# Side-chain changes in a nanobody against a DUF5133 protein

The target, a DUF5133 domain-containing protein from Actinomycetes: MLVPDPKVVRTLLTRYASLRIAQAEREKPQTAGELADVSRALCATMGASSVEEAIVKADALLTASRRAAGGDGDLSLAV

The starting binder, a 121-residue nanobody: EVQLVESGGRLVRTGGSLRLSCAASGRTSNIIIVGWFRQAPGKEREVVAAILWSDDYPWHADFVKGRFTISRDNAKNTVYLQMNSLKPEDTAVYYCAALVRRGLLPPKIYWGQGTQVTVSS

Modelled complex:
Amino acid sequence: MLVPDPKVVRTLLTRYASLRIAQAEREKPQTAGELADVSRALCATMGASSVEEAIVKADALLTASRRAAGGDGDLSLAV
Amino acid sequence: EVQLVESGGRLVRTGGSLRLSCAASGRTSNIIIVGWFRQAPGKEREVVAAILWSDDYPWHADFVKGRFTISRDNAKNTVYLQMNSLKPEDTAVYYCAALVRRGLLPPKIYWGQGTQVTVSS
Repeated sequence: MLVPDPKVVRTLLTRYASLRIAQAEREKPQTAGELADVSRALCATMGASSVEEAIVKADALLTASRRAAGGDGDLSLAV
Repeated sequence: EVQLVESGGRLVRTGGSLRLSCAASGRTSNIIIVGWFRQAPGKEREVVAAILWSDDYPWHADFVKGRFTISRDNAKNTVYLQMNSLKPEDTAVYYCAALVRRGLLPPKIYWGQGTQVTVSS
């Protein structure tokens, strides 16, 4: 499995989280459709069968990517 | 459990600046993202900006880009929204919210109580 592009993962996770919070206040069909689409994309991108699994994988990838891009002061192997 | 407390909302003049704070406490290591949302009277709540907890990656809605900046103080678990070049259209109650992961259980959302920002003509 190819390692997902961190820029794509950041975009999907940010959009997912923003929509989840927005929908919790007021459920709308438009928001529900967008949330379903972004959830599917996040799962596909992370190779996960559920959004909850995808989030765990996304957090791990972004933590590792930050270490590689910003300097290696802290090493974290897990979420 | 995560608790969020907003502060910093007040009356400012058009063109002015204001900094909002959102202090997070509790099990903050499980936060996925913290976002600022706003709701003007009679309007729907809308996302303004958000910051990923894992790498402090900021995102801003297009309507505030160049004027508002989200940031985070890792040592204090506090998220800020710096608002510059304020317009009357920015008048709203501003809320912070966190999406918090619970392992493989569905993530849970926590809201602050909101802080009023009023921009006078």

The site was mostly helical. One stretch of the target presented Leu13, Thr14, Ala17 and Ile21, a largely nonpolar strip bordered by Arg10, Arg20 and Glu25. A second supplied Ile55 among the charged Glu52, Glu53, Asp59 and Arg66. The nanobody met this surface with all three CDR loops and part of its framework.

All structures and outcomes here came from computation, and none was measured in an experiment. Numbering is sequential along each chain and follows no antibody scheme. Each step mutated the working design, meaning the best variant up to that point.

## 1. Tyr57Asp

Tyr57, in CDR2, rested against the target's Arg10. The binder with Tyr57Asp was predicted to be a weaker hit than the starting design, so tyrosine stayed.

Aspartate kept the contact and added a salt bridge to Arg10, while the binder's Leu99 lost touch with target Ile21. The loop already carried Asp55 and Asp56, so a third consecutive acid may have cost more in repulsion and desolvation than the bridge repaid.

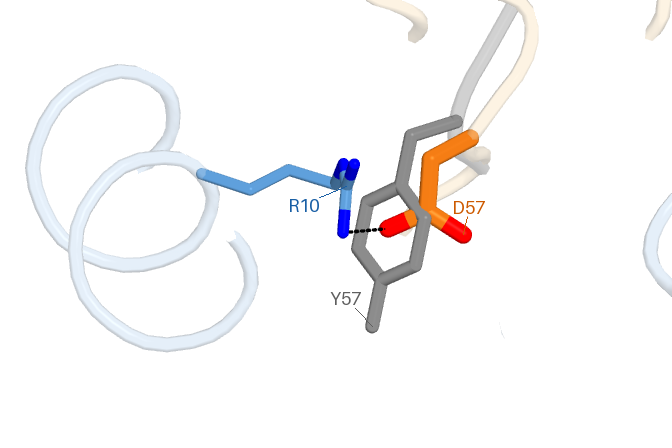
Tyr57Asp beside target Arg10, with the old side chain gray, the new one orange and the target's residues blue. Only one of the repeated predictions is pictured each time, with dashes for its possible hydrogen bonds; the discussion ignores those that don't recur across predictions.

## 2. Leu99Lys

Leu99, in CDR3, nestled among the target's Tyr16, Ala17, Arg20 and Ile21. Predicted binding after Leu99Lys was sharply reduced, and the mutation was dropped.

The variant could not be placed reliably on the target, leaving no new contacts to interpret. Lysine would presumably have buried a positive charge in a greasy patch, right beside Arg20.

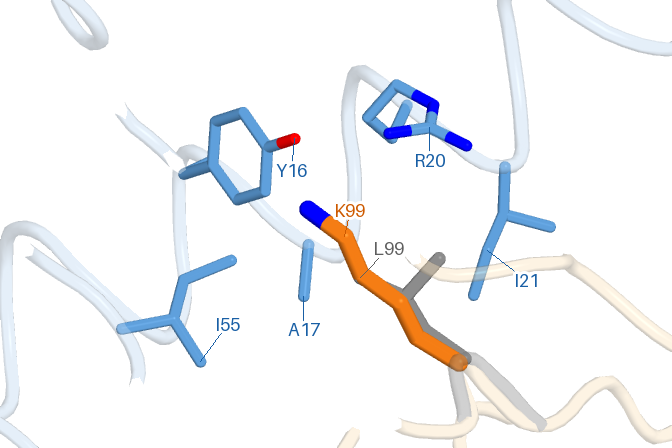
Leu99Lys laid onto the earlier design's pose, with target Tyr16, Ala17, Arg20, Ile21 and Ile55.

## 3. Leu105Phe

Leu105, in CDR3, only grazed the target's Glu52. Adding Leu105Phe was expected to make binding no different, and leucine was retained.

Phenylalanine made equally little contact, suggesting that the ring had no useful surface within reach. The contact between binder Leu99 and target Ile21 disappeared here too, so that loss alone probably did not explain step 1.

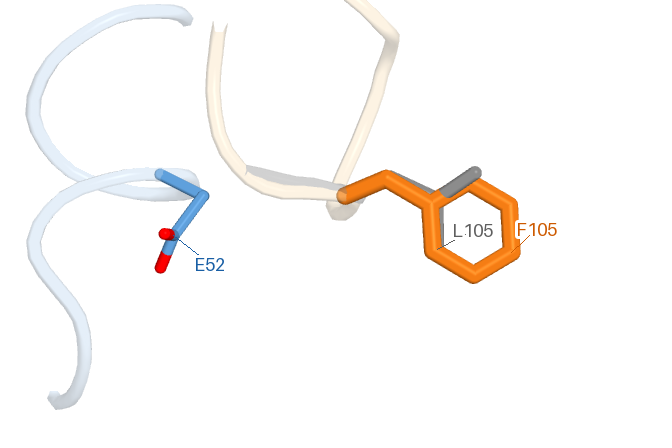
Leu105Phe near target Glu52.

## 4. Leu52Tyr

Leu52, in CDR2, lay against the target's Arg10 and Leu13. With Leu52Tyr, the binder was modelled as a weaker hit, and the working design stood.

Tyrosine kept both partners and reached target Leu62, and CDR3 gained contacts with Ile55 and Arg20. In CDR1, however, Ile32 lost target Leu13, and Ile33 lost Thr14 and Ala17. The larger ring may have propped that loop away from the helix.

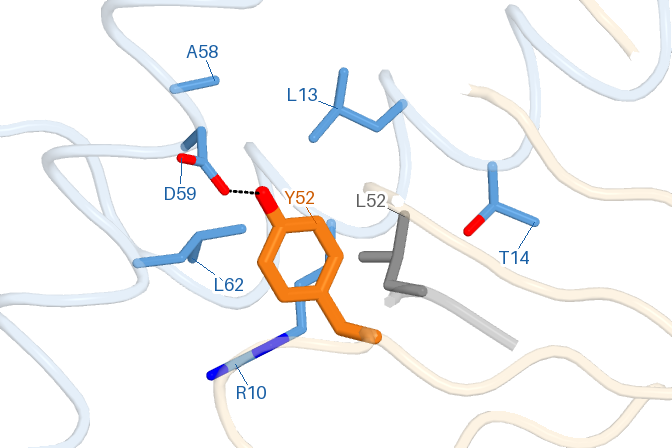
Leu52Tyr among target residues including Arg10, Leu13, Thr14 and Leu62.

## 5. Tyr57Ala

Tyr57Ala removed the CDR2 ring that leaned on the target's Arg10. Computed binding was essentially unchanged, and the mutation was not carried forward.

Alanine still touched Arg10. A methyl group apparently did about as much here as the whole aromatic side chain, which suggested that aspartate's penalty came from its charge more than from removing the ring.

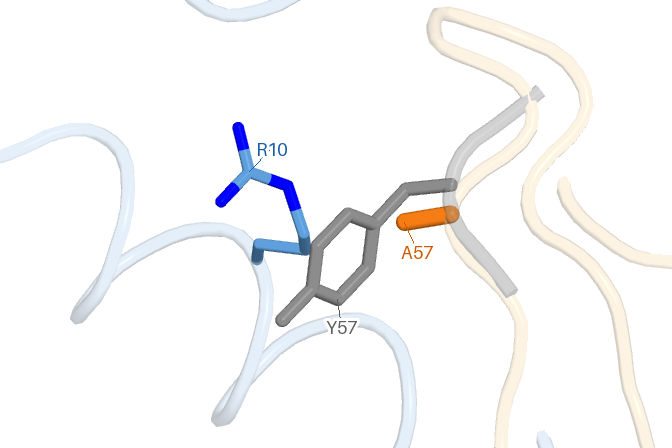
Tyr57Ala beside target Arg10.

## 6. Ile32Val

Ile32, in CDR1, contacted both Leu13 and Ile55 of the target. Adding Ile32Val was predicted to make binding tighter, and this variant became the working design.

Valine held both partners with one carbon fewer. In CDR3, Arg101 gained a contact with target Ile55, and Ile109 gained one with Arg20. The smaller side chain plausibly let the neighboring loop settle closer.

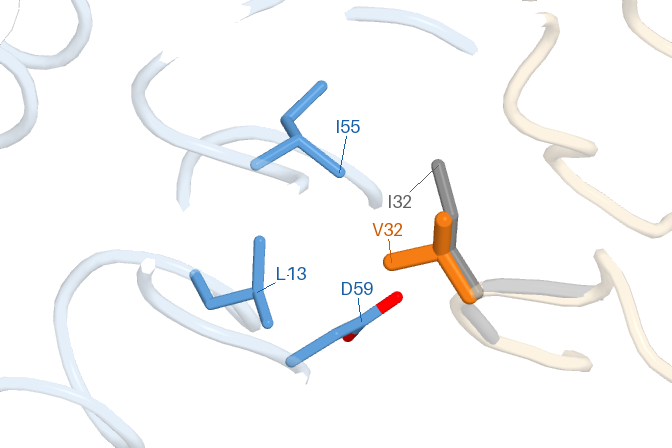
Ile32Val with target Leu13, Ile55 and Asp59.

## 7. Leu105Phe

With Val32 in place, the binder's Leu105 still only brushed target Glu52. The binder with Leu105Phe was predicted to be a comparable hit to the working design, which was kept.

The ring again sat at the fringe of Glu52. Getting the same result in two backgrounds suggested that this position contributed little to the interface.

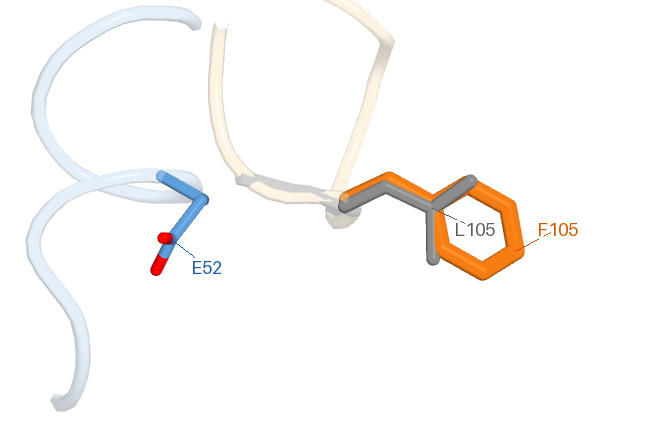
Leu105Phe in the Val32 background, near target Glu52.

## 8. Ile109Val

Ile109, late in CDR3, sat against the target's Arg20 and Ile21. Modelled binding improved after Ile109Val, and the mutation joined Val32 in the working design.

Valine kept Ile21 and exchanged Arg20 for Ala24, while framework Arg45 lost its salt bridge to target Glu25. A compact side chain may have fitted the nonpolar Ile21 and Ala24 surface well enough to outweigh that loss.

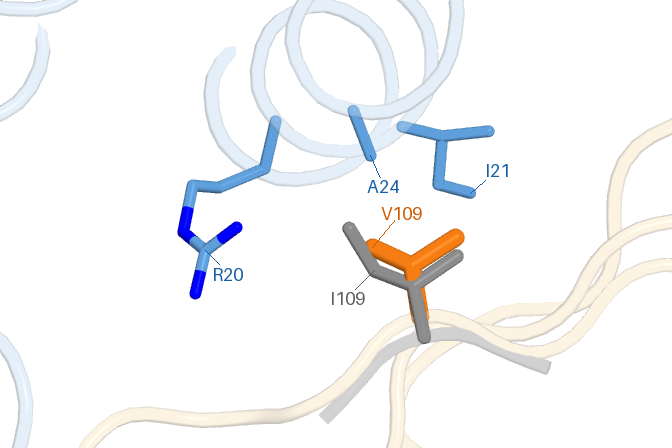
Ile109Val with target Arg20, Ile21 and Ala24.

## 9. Pro106Lys

Pro106, in CDR3, made only glancing contact with the target's Arg20 and Glu52. Adding Pro106Lys was expected to leave binding about the same, so proline stayed.

Lysine lay along Arg20, which also brought two positive charges close together. The added contact and the repulsion may have roughly cancelled.

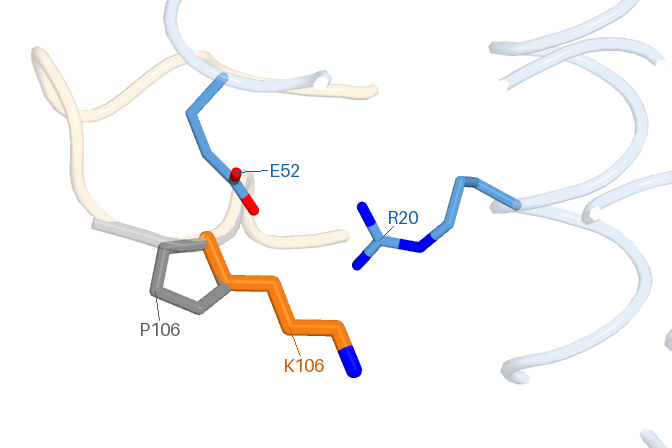
Pro106Lys with target Arg20 and Glu52.

## 10. Tyr57Gly

Tyr57Gly removed the entire CDR2 side chain that met the target's Arg10. The resulting binder was computed to be a weaker hit than the working design and was set aside.

Glycine hardly reached Arg10. Since alanine had been tolerated, the position seemed to need at least a methyl group, either to touch the arginine or to limit the loop's flexibility.

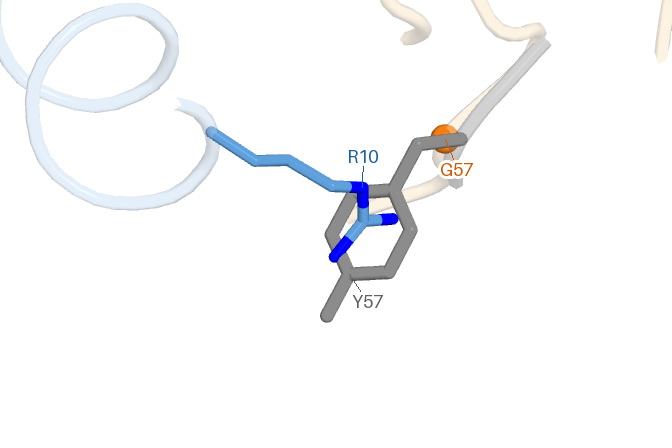
Tyr57Gly beside target Arg10.

## 11. Ile33Leu

Ile33, in CDR1, covered the target's Thr14 and Ala17. Predicted binding after Ile33Leu improved, and it was carried forward alongside Val32 and Val109.

Leucine touched the same two residues. The only other change put framework Lys76 near the like-charged target Arg66, so the contacts did not explain the gain. Moving the side chain's branch away from the backbone may simply have eased its fit.

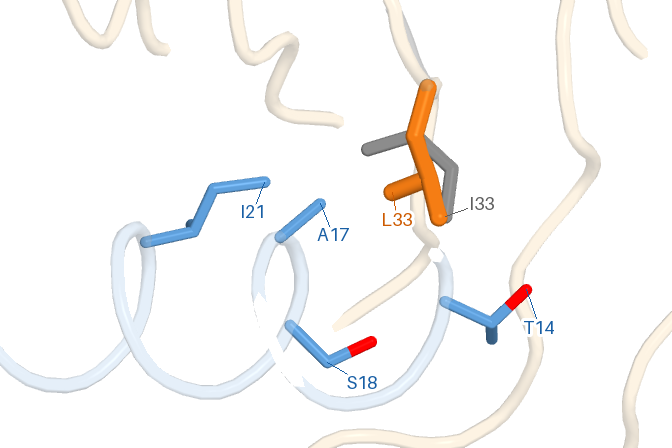
Ile33Leu with target Thr14, Ala17, Ser18 and Ile21.

## 12. Ala97Ile

Ala97, at the base of CDR3, touched the target's Ile21. Adding Ala97Ile was predicted to make binding much weaker, and alanine was retained.

Isoleucine still met Ile21, but the binder's Leu99 and Trp111 both lost it. Farther off, binder Asp55 picked up target Leu62. The extra bulk probably filled the hollow that Ile21 had occupied, holding it away from its other partners.

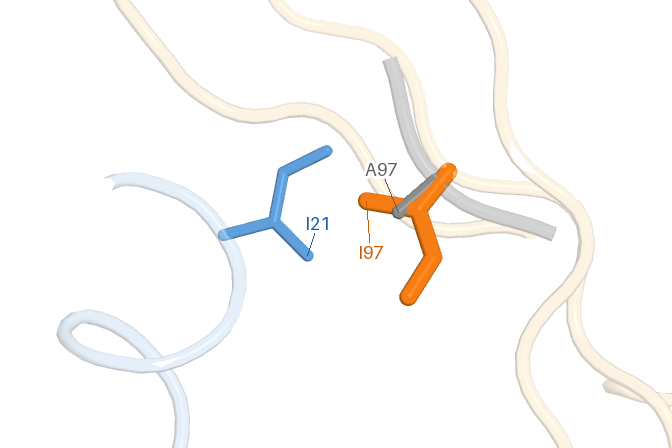
Ala97Ile against target Ile21.

## 13. Tyr57Asp

The binder's Tyr57 still leaned on target Arg10 in the updated working design. With Tyr57Asp, the binder was again a weaker predicted hit, and tyrosine stayed.

This time aspartate touched Arg10 without forming a salt bridge, and neighboring Asp55 lost its contact with target Arg66. That was consistent with an already acidic loop accommodating another negative charge poorly.

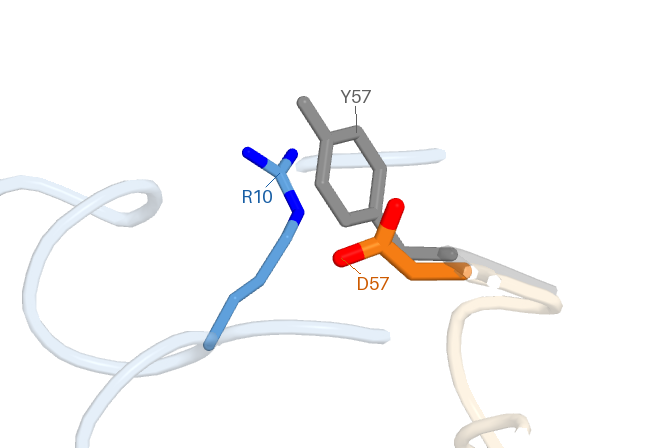
Tyr57Asp in the updated background, beside target Arg10.

## 14. Asp55Glu

Asp55, in CDR2, formed a salt bridge with the target's Arg10 and rested against Arg66. Computed binding after Asp55Glu was reduced, so the mutation was left out.

Glutamate preserved both interactions and added packing against Arg10. Binder Phe37 also reached target Ala22, and Tyr57 hydrogen-bonded to target Thr11. These gains did not account for the decline, though a longer, more flexible side chain may have been costlier to hold in place.

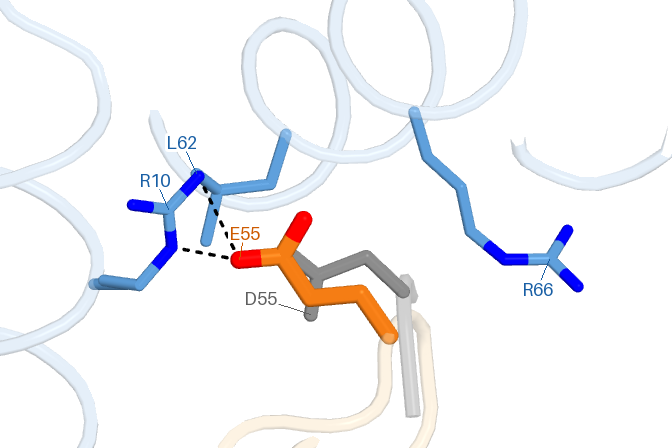
Asp55Glu with target Arg10, Leu62 and Arg66.

## 15. Val32Phe

Val32, in CDR1, spanned the target's Leu13 and Ile55. Adding Val32Phe was expected to make binding far weaker, and valine remained.

Phenylalanine kept both partners and reached Ala17, while binder Asp55 and Leu104 gained target Leu62 and Glu52, respectively. However, binder Arg101 lost the Ile55 contact that had appeared with valine. With valine ahead of both isoleucine and phenylalanine, limited space was the likeliest explanation.

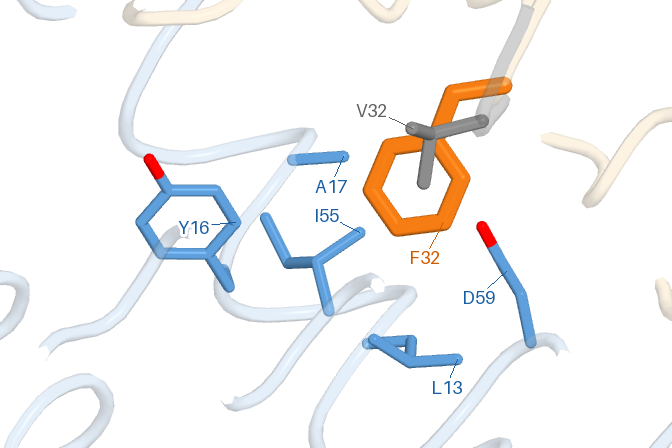
Val32Phe among target Leu13, Tyr16, Ala17, Ile55 and Asp59.

## 16. Leu33Tyr

Leu33, in CDR1, lay over the target's Thr14 and Ala17. The binder with Leu33Tyr was modelled as a comparable hit, and the working design kept leucine.

Tyrosine retained those contacts, extended to Ser18 and Ile21, and hydrogen-bonded to Ser18, while binder Leu99 lost Ile21. There seemed to be room for a ring, but no net benefit. Like leucine, tyrosine lacks isoleucine's branch next to the backbone, which may have mattered more than size.

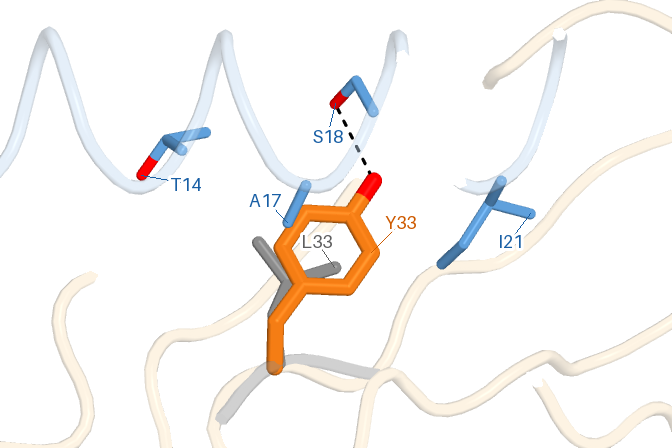
Leu33Tyr with target Thr14, Ala17, Ser18 and Ile21.

## The resulting design and the target's preferences

The best design in the series combined Ile32Val, Ile33Leu and Ile109Val. Its predicted binding was far better than that of the start, and its interface was modelled with confidence.

Its sequence: EVQLVESGGRLVRTGGSLRLSCAASGRTSNIVLVGWFRQAPGKEREVVAAILWSDDYPWHADFVKGRFTISRDNAKNTVYLQMNSLKPEDTAVYYCAALVRRGLLPPKVYWGQGTQVTVSS

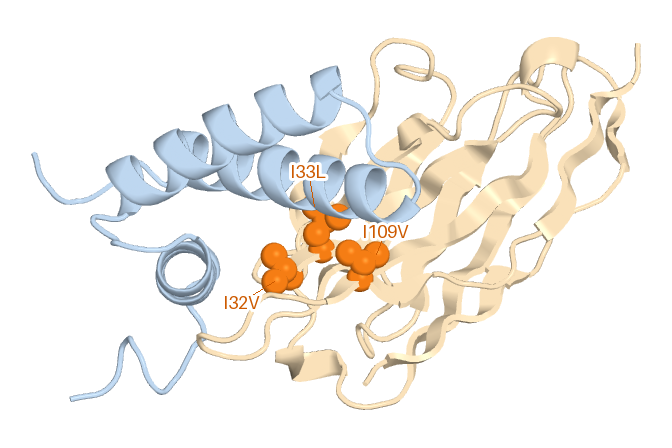
The whole final complex, with the target pale blue, the binder pale orange and the side chains that differ from the start as orange spheres.

The predictions favored a closely fitted nonpolar surface around the target's Ile21, formed by the binder's Phe37, Ala97, Leu99, Val109 and Trp111. Position 97 did best small, 99 hydrophobic, and 109 as a compact valine. In CDR1, they favored valine at 32 against target Leu13 and Ile55, and leucine at 33 over Thr14 and Ala17, where tyrosine did about as well.

Around that core, the favored design paired binder Asp55 with target Arg10, Asp56 with Arg66, Arg101 with Asp59, and Glu44 with Lys28. Of these binder residues only Asp55 was varied, and the shorter acid was preferred. Position 52 did better with leucine than tyrosine, and 57 accepted tyrosine or alanine. The substitutions tried at 105 and 106 made little difference.

Above all, the predictions argued against lysine at 99 and added bulk at 32 or 97, and less strongly against aspartate or glycine at 57. They favored side chains sized to the target's helical surface over larger ones that merely touched more of it.